Target, a LytR/AlgR family response regulator transcription factor from Bacteroidales (possibly a single domain of it): MNKIKAVIIEDEFPAARLLNKMIQKVRPEWEVTVLPGTIEGAVSWFNENPHPDIIFLDIQLNDGISFIFIEQAQPQSMIVFTTAYDEYAVRAFTVNSIDYLLKPIHEERLLEAILKFERLFALSSEYTYHYCPLKMDKVK

Starting minibinder, 81 residues: SKKERRQYYLLLSVEDLKPMLNHALRKGYISKEDYDKVKRKIDDLKRRVEEGKESYEDLLKDDREIFKEIKRYIKEGKARQ

The predicted pose of the binder on its target:
Amino acid sequence: MNKIKAVIIEDEFPAARLLNKMIQKVRPEWEVTVLPGTIEGAVSWFNENPHPDIIFLDIQLNDGISFIFIEQAQPQSMIVFTTAYDEYAVRAFTVNSIDYLLKPIHEERLLEAILKFERLFALSSEYTYHYCPLKMDKVK
Amino acid sequence: SKKERRQYYLLLSVEDLKPMLNHALRKGYISKEDYDKVKRKIDDLKRRVEEGKESYEDLLKDDREIFKEIKRYIKEGKARQ
């Protein structure tokens, strides 16, 4: 069974807990991990672990702006930014993120972001997989 | 390239200090005088990153120091309100 692996990178623990609960309510089958809310800690984790399918990434972490995490960890994951500040929307789209969530995160907006991820994730799997012609010669 | 990627993301980080600083001003966590001083640091750092003549590590250190300074204003301002 191929579970979706998600991580949350958020420096305020109550916010991370709330987002984790909201994701689990919508997608109980996802494996969600809460990482340290620092650039340093998140980079260390990505160096030692397989990259997840999706990251919920706060723009502001405890030790800096999370664009530095993206540069340092080079995540192979899809990214959904979260933020308390409404001024970030344009920049989020310029770094190849798939969505952007303004805090406080509403359940409807989270579901939209999750559905967008799932559509893109399915297409990525389809492109990797969809032309594997079945040749009877190879089996014979 | 790695150098161009580092510069790009560092510029994005430096630019994102501005919304954080603007928030501090709107909430009254920082005086206009101190806001102007920090804004000049941000603008200067942006120019230095764009010029590409200094080491990435030195520029990143300055980015993080400005971030810490703004975060201190916000934390102290919240505690007083």
């Amino acid at each position: 069974m191929n579970k979706i692996k998600a991580v949350i990178i958020e420096d305020e623990f109550p916010a991370a807990r709330l987002l984790n609960k909201m994701i689990q309510k919508v997608r109980p089958e996802w494996e969600v991990t809460v990482l340290p809310g620092t650039i340093e800690g998140a980079v260390s984790w990505f160096n030692e672990n397989p990259h997840p399918d999706i990251i919920f990434l706060d723009i502001q972490l405890n030790d800096g702006i999370s664009f530095i995490f993206i540069e340092q960890a080079q995540p192979q994951s899809m990214i959904v930014f979260t933020t308390a500040y409404d001024e970030y929307a344009v920049r989020a789209f310029t770094v190849n993120s798939i969505d952007y969530l303004l805090k406080p995160i509403h359940e409807e907006r989270l579901l939209e972001a999750i559905l967008k991820f799932e559509r893109l994730f399915a297409l990525s799997s389809e492109y990797t997989y969809h032309y594997c012609p079945l040749k009877m010669d190879k089996v014979k | 390239s790695k150098k161009e990627r580092r510069q790009y993301y560092l510029l994005l980080s430096v630019e994102d200090l501005k919304p954080m600083l603007n928030h501090a001003l709107r909430k009254g966590y920082i005086s206009k005088e101190d806001y102007d001083k920090v804004k000049r640091k941000i603008d200067d750092l942006k120019r230095r990153v764009e010029e590409g003549k200094e080491s990435y590590e030195d520029l990143l250190k300055d980015d993080r120091e400005i971030f810490k300074e703004i975060k201190r204003y916000i934390k102290e301002g919240k505690a007083r309100q």

The site combines a helical stretch of the target, carrying Phe67, Ile68 and Glu71, with loop residues such as Asp11, Gln60, Ile65 and Tyr85. The binder meets it with its first and third helices. All structures and outcomes here come from a prediction model, not from measurement, and real binding may differ. Each candidate is compared with the parent, the best design up to that point.

## Lysine 71

The binder's Lys71 forms a salt bridge with the target's Asp11 and hydrogen-bonds to Asn62. What does K71R do, keeping the charge but changing the tip?

Predicted affinity rises, and this candidate becomes the parent. Arginine keeps the salt bridge and hydrogen-bonds to the backbone of the target's Leu61 instead of Asn62. Its broad guanidinium group may bridge acid and loop more easily.

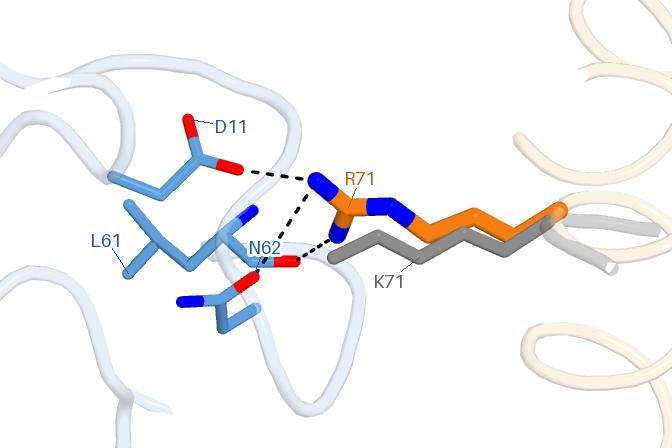
K71R near the target's Asp11, Leu61 and Asn62, with the old side chain gray, the new one orange and target residues blue. In every panel, a dashed line is a polar contact in that particular model; the text follows the consensus of the predictions, so the two can differ.

## Leucine 17

The binder's Leu17 only grazes the target's Ile65. How does L17K fare?

It is computed to be favorable and is kept. Lysine also just brushes Ile65, and the binder's Arg5 loses its hydrogen bond to the target's Gln74, so the contacts do not explain the gain.

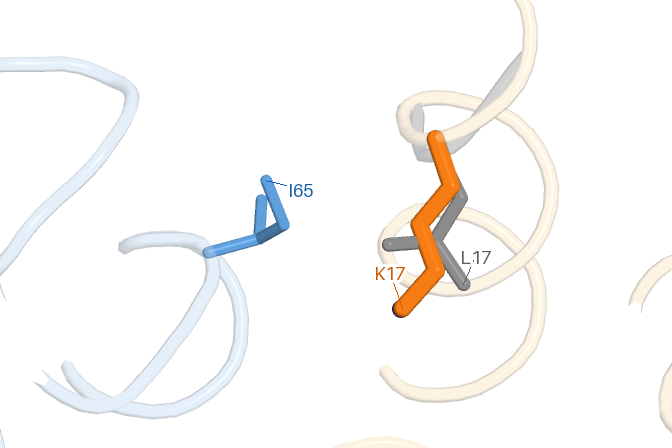
L17K beside the target's Ile65.

## Histidine 23

The binder's His23 rests against the target's Tyr85. Does H23R suit this aromatic neighbor?

The mutation is predicted to be very harmful, and the model can no longer place the binder reliably. A compact ring may fit against Tyr85 better than a long, charged chain.

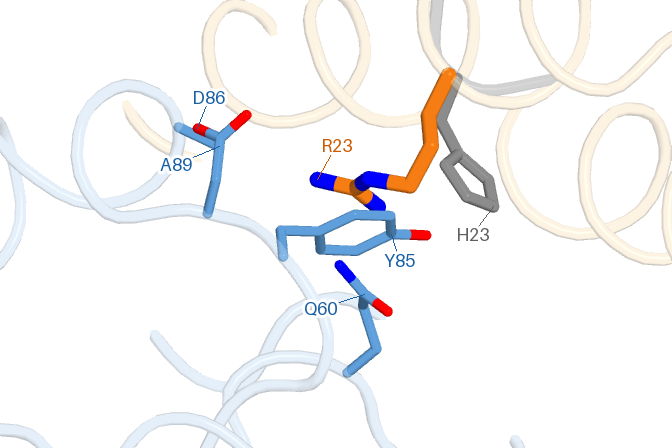
H23R laid onto the parent's pose, with the target's Gln60, Tyr85, Asp86 and Ala89.

## Arginine 6

The binder's Arg6 lies against the target's Glu71. What happens with R6I?

Predicted affinity falls sharply, and the pose becomes uncertain. A branched hydrocarbon is probably a poor neighbor for a carboxylate, which prefers water or polar groups.

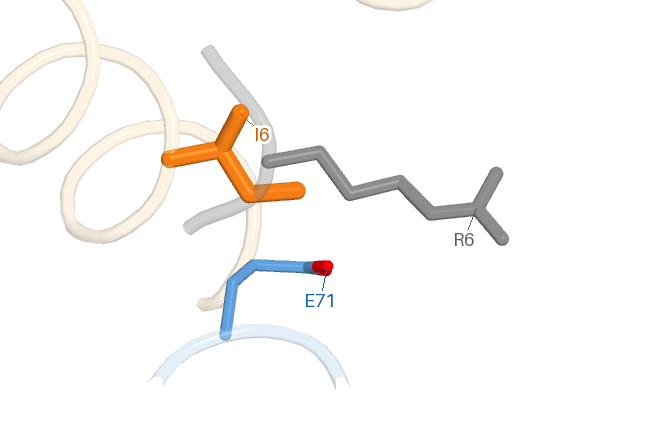
R6I next to the target's Glu71.

## Aspartate 16

In the current parent, the binder's Asp16 makes only glancing contact with the target's Ile59, Ile65 and Phe93. How does D16I change things?

It is expected to help greatly and is carried forward. Isoleucine packs against the target's Ile65, Phe67, Val90 and Phe93, while the binder's Arg71 gains a hydrogen bond to Gln60. The likely reason is that a charge, costly to bury, gives way to a side chain matching its hydrophobic surroundings.

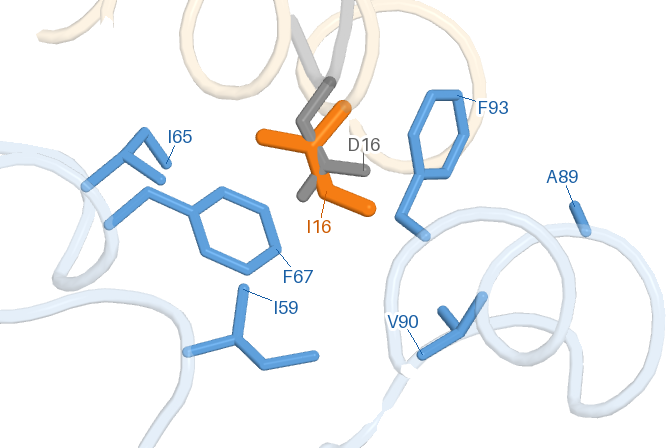
D16I among the target's Ile59, Ile65, Phe67, Ala89, Val90 and Phe93.

## Leucine 60

The binder's Leu60 sits on the target's Ile68. Is the smaller side chain of L60A a better fit?

This candidate is far inferior by the score, with no dependable binding arrangement. Alanine is probably too short to cover Ile68, and it may also loosen the binder's own helix packing.

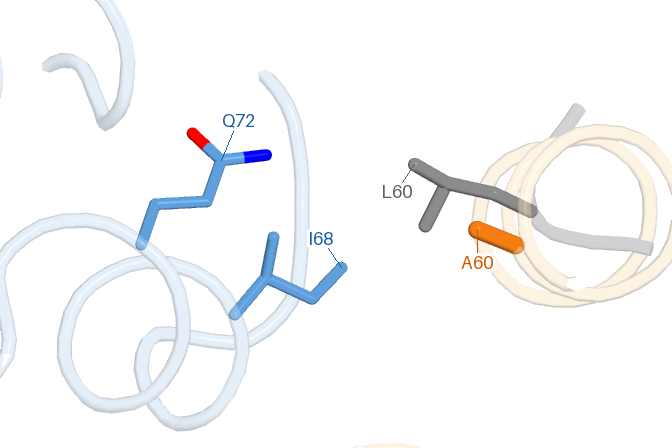
L60A with the target's Ile68 and Gln72.

## Positions 71 and 74

The binder's Arg71 engages the target's Asp11, Gln60 and Leu61 backbone, while its Ile74 skims Tyr85. What comes of R71K+I74V?

The pair is computed to be strongly unfavorable. Lysine only brushes the target's Gln60, Leu61 and Asn62, and valine makes no lasting contact. The lost salt bridge and hydrogen bonds are a plausible cause, though this candidate cannot separate the two mutations.

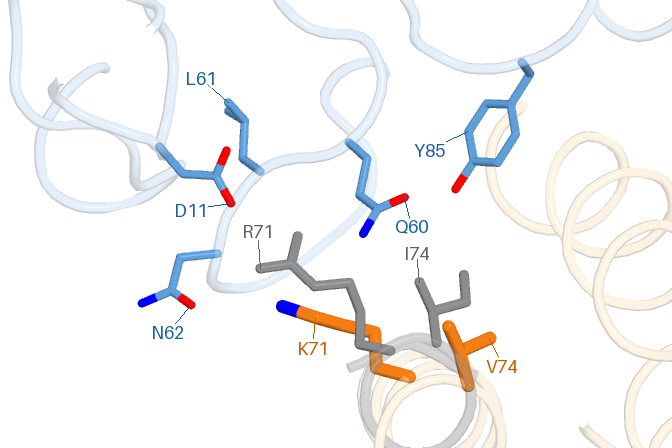
R71K+I74V with the target's Asp11, Gln60, Leu61, Asn62 and Tyr85.

## Tyrosine 8

The binder's Tyr8 hydrogen-bonds to the target's Asn96 and leans on Val139. Where does Y8I lead?

To a steep fall in predicted affinity, with no trustworthy pose. Isoleucine has neither the reach of tyrosine nor its hydroxyl, and either loss could matter.

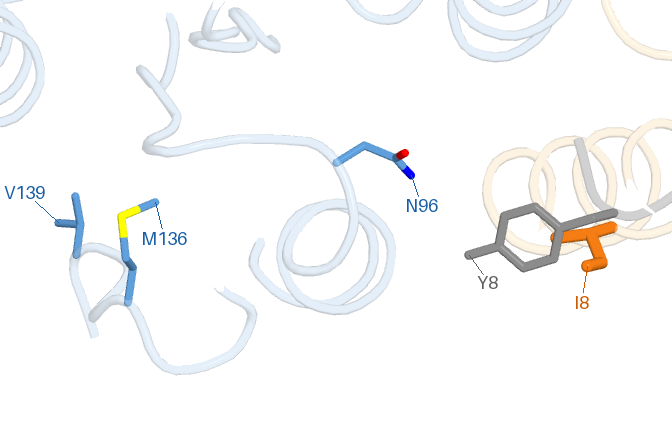
Y8I near the target's Asn96, Met136 and Val139.

## Positions 15 and 64

The binder's Glu15 packs against the target's Phe93, and its Arg64 lightly touches Ile39, Asp63, Ile68 and Gln72. How does E15R+R64P turn out?

It is expected to hurt badly, and the model cannot settle on a complex. Proline lacks the backbone hydrogen donor a helix needs and may distort the third helix, but the charge reversal at 15 could also contribute.

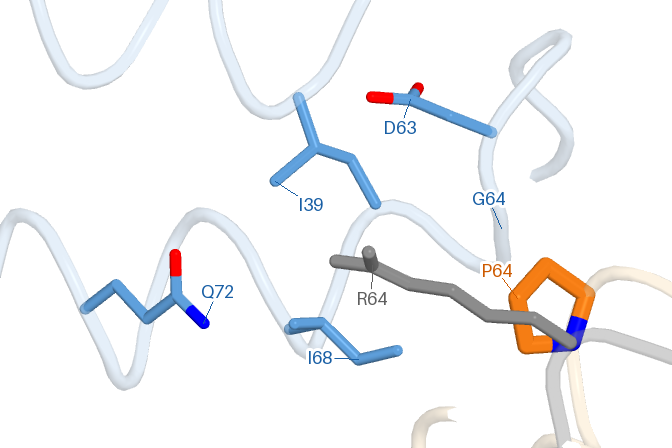
R64P, one of the two mutations, with the target's Ile39, Asp63, Gly64, Ile68 and Gln72.

## Positions 20 and 56

The binder's Met20 lies on the target's Tyr85, and its Tyr56 sits at the fringe of Ile68, Glu71 and Gln72. What is the effect of M20T+Y56R?

Predicted affinity falls a long way. Threonine still meets Tyr85 and Arg56 forms a salt bridge with Glu71, but the binder's Arg71 loses its hydrogen bond to Gln60. Neither mutation can be singled out, and a new salt bridge clearly guarantees nothing.

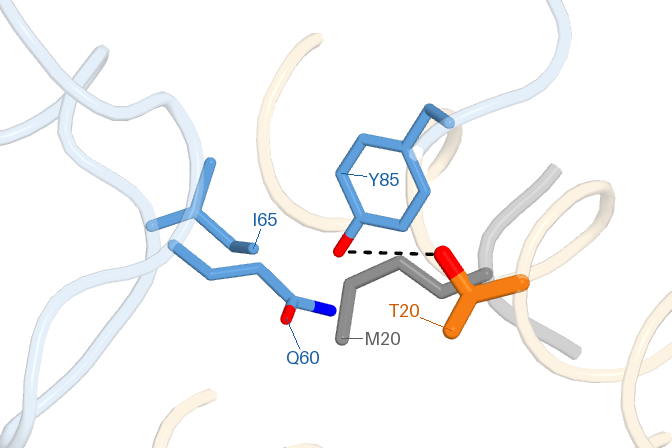
M20T, one of the two mutations, with the target's Gln60, Ile65 and Tyr85.

## Positions 6 and 14

The binder's Arg6 still lies against the target's Glu71, while its Val14 has no regular target contact. What does R6Q+V14I bring?

The candidate is superior by the score and takes over as parent. Glutamine keeps the packing on Glu71, and Ile14 stays off the interface. Set beside R6I, this suggests that position 6 needs polarity more than charge, although the gain could come from either mutation.

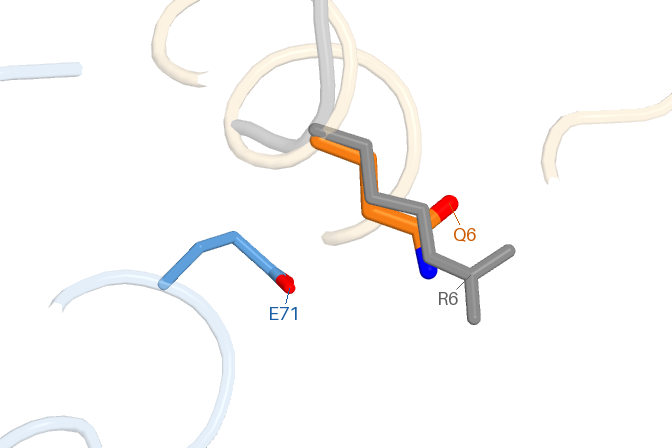
R6Q, one of the two mutations, beside the target's Glu71.

## Arginine 71

The binder's Arg71 now holds a salt bridge to the target's Asp11 and a hydrogen bond to Gln60. How does R71K do alone?

It is predicted to be very harmful. Lysine merely grazes Asp11 and the target's residues 60 to 62. Elsewhere, the binder's Glu15 gains packing on Phe93 and its Arg5 loses packing on Glu71. All three candidates at this position favor arginine, probably because it can donate several hydrogen bonds at once.

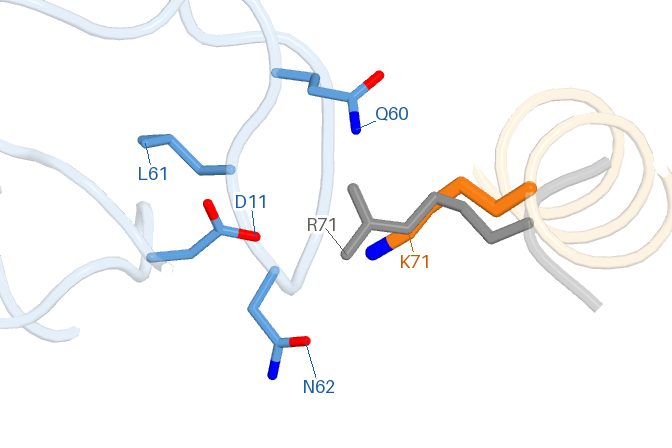
R71K with the target's Asp11, Gln60, Leu61 and Asn62.

## Leucine 12

The binder's Leu12 packs against the target's Phe67. Does the aromatic ring of L12F suit the spot?

The mutation is computed to be highly unfavorable, leaving the binder's placement unresolved. Both residues are hydrophobic, so the trouble is probably shape: a rigid ring may crowd a space that leucine fits.

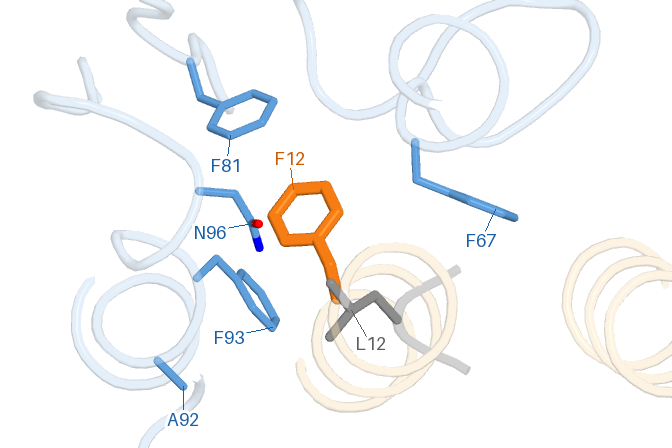
L12F among the target's Phe67, Phe81, Ala92, Phe93 and Asn96.

## Methionine 20

In this parent, the binder's Met20 contacts the target's Gln60. What follows from M20Q, similar in length but polar?

Predicted affinity falls heavily, and no convincing pose emerges. Methionine's flexible, nonpolar chain may nestle where an amide would be left short of hydrogen-bond partners.

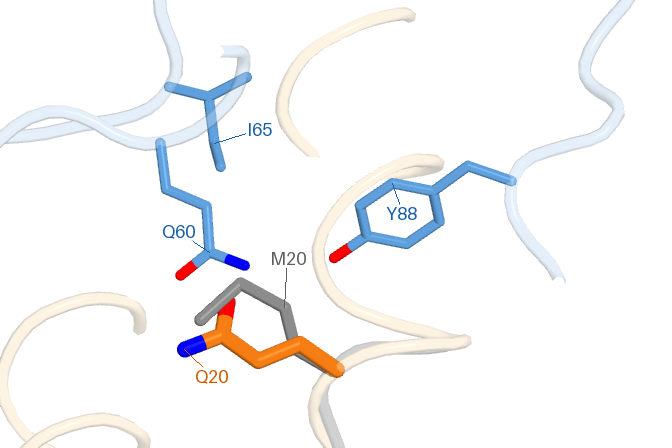
M20Q laid onto the parent's pose, with the target's Gln60, Ile65 and Tyr88.

## Positions 19 and 55

The binder's Pro19, in the first helix, hardly reaches the target's Glu87, and its loop residue Ser55 has no consistent target contact. How does P19V+S55P compare?

The pair is predicted to be helpful, and both mutations are kept. Val19 packs on the target's Tyr85, while Pro55 stays clear of the target. The binder's Glu15 and Ile16 gain packing on Phe93 and Ile59 respectively, and its Met20 leaves Gln60. Removing a helical proline and stiffening a loop could each contribute.

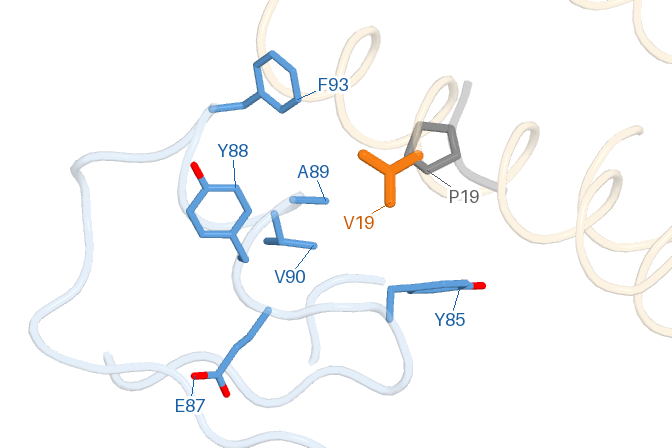
P19V, one of the two mutations, with the target's Tyr85, Glu87, Tyr88, Ala89, Val90 and Phe93.

## Phenylalanine 67

The binder's own Phe67 lies across the target's Gln60, Asp63, Gly64 and Ile65. What does F67M do there?

It is expected to hurt severely, and the model loses confidence in the complex. A flat ring probably covers the exposed backbone around Gly64 in a way that a thin, flexible chain cannot.

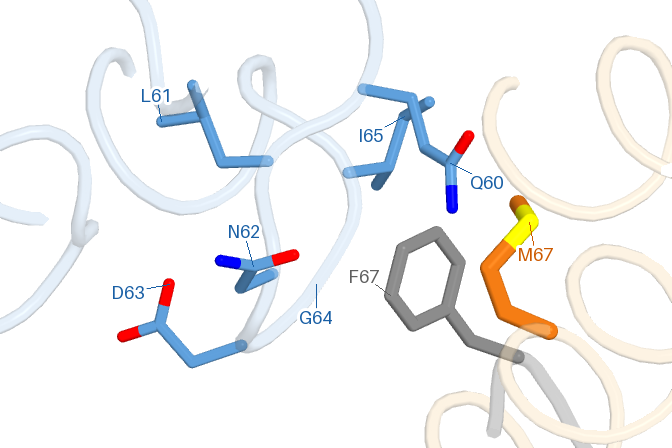
F67M against the target's loop from Gln60 to Ile65.

## Positions 10 and 23

The binder's Leu10 scarcely meets the target's Ile68, and its His23 rests on Tyr85. What results from L10W+H23I?

By the score, it is far inferior. Trp10 packs on Ile68, Ile23 on Tyr85, and the binder's Tyr56 gains contacts with Glu71 and Gln72. However, the binder's Leu60 loses Ile68, its Val19 loses Tyr85, and its Arg5 loses the salt bridge to Glu71. The newcomers may displace useful neighbors, though neither can be blamed alone.

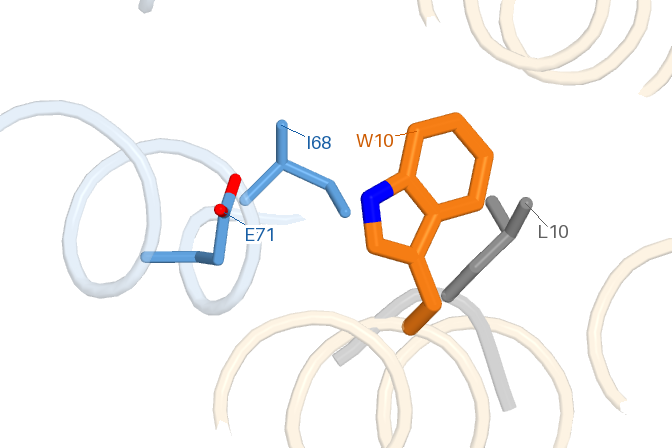
L10W, one of the two mutations, with the target's Ile68 and Glu71.

## Positions 13 and 20

The binder's Ser13 sits against the target's Ile65 and Ile68, and its Met20 against Tyr85. How do the larger side chains of S13M+M20Y fare?

They are computed to be very unfavorable, and no reliable pose is found. Extra bulk at either position may hold the first helix away from the target.

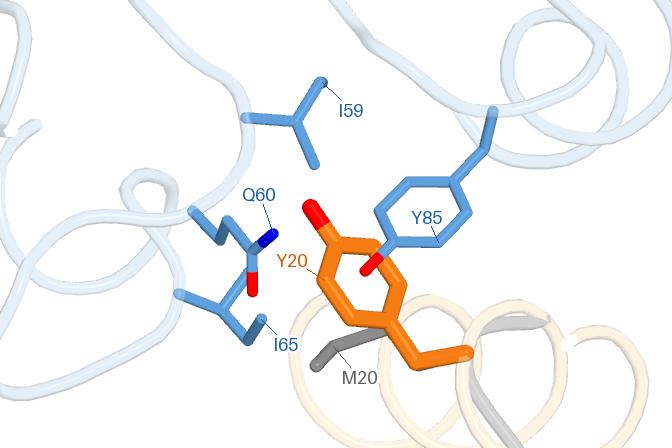
M20Y, one of the two mutations, laid onto the parent's pose with the target's Ile59, Gln60, Ile65 and Tyr85.

## The resulting design

The best design carries R6Q+V14I+D16I+L17K+P19V+S55P+K71R. It is far superior to the start by the score, and its interface is modelled with confidence.

Its sequence: SKKERQQYYLLLSIEIKKVMLNHALRKGYISKEDYDKVKRKIDDLKRRVEEGKEPYEDLLKDDREIFKEIRRYIKEGKARQ

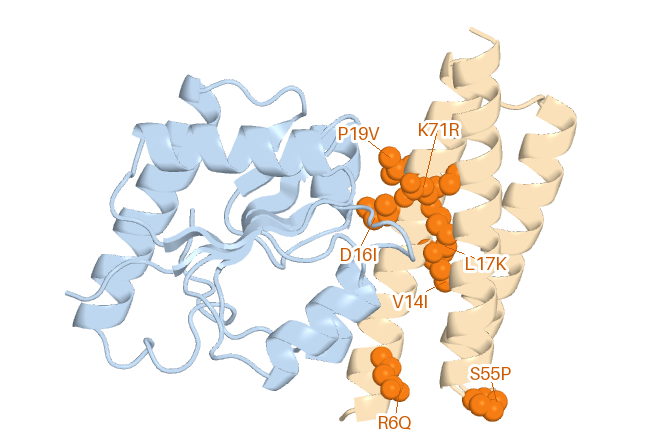
The whole final complex, with the target pale blue, the binder pale orange and side chains that differ from the start as orange spheres.

## What this target wants

The predictions favor a closely fitted hydrophobic center. Isoleucine at binder position 16, the one large gain, meets the target's Ile59, Ile65, Phe67 and Val90. Around it, the binder's Leu12 covers Phe67 and Phe93, its small Ser13 and its Leu60 meet Ile68, and its Phe67 lies over the Gly64 loop. Its Val19, Met20 and His23 gather on the target's Tyr85.

At the edges, the predictions favor polar partners: arginine at binder position 71 for the target's Asp11 and nearby loop, and Arg5, Tyr56 and a polar residue at 6 for the target's Glu71. Near the target's Asn96, tyrosine is preferred to isoleucine at binder position 8, and the binder's Tyr9 supplies a hydrogen bond.

They disfavor aspartate at binder position 16, lysine at 71, isoleucine at 6, a ring at 12, glutamine at 20, arginine at 23, and smaller side chains at 60 or 67. Added bulk at 10, 13 or 20 and proline at 64 also look risky, though these appear only in paired mutations.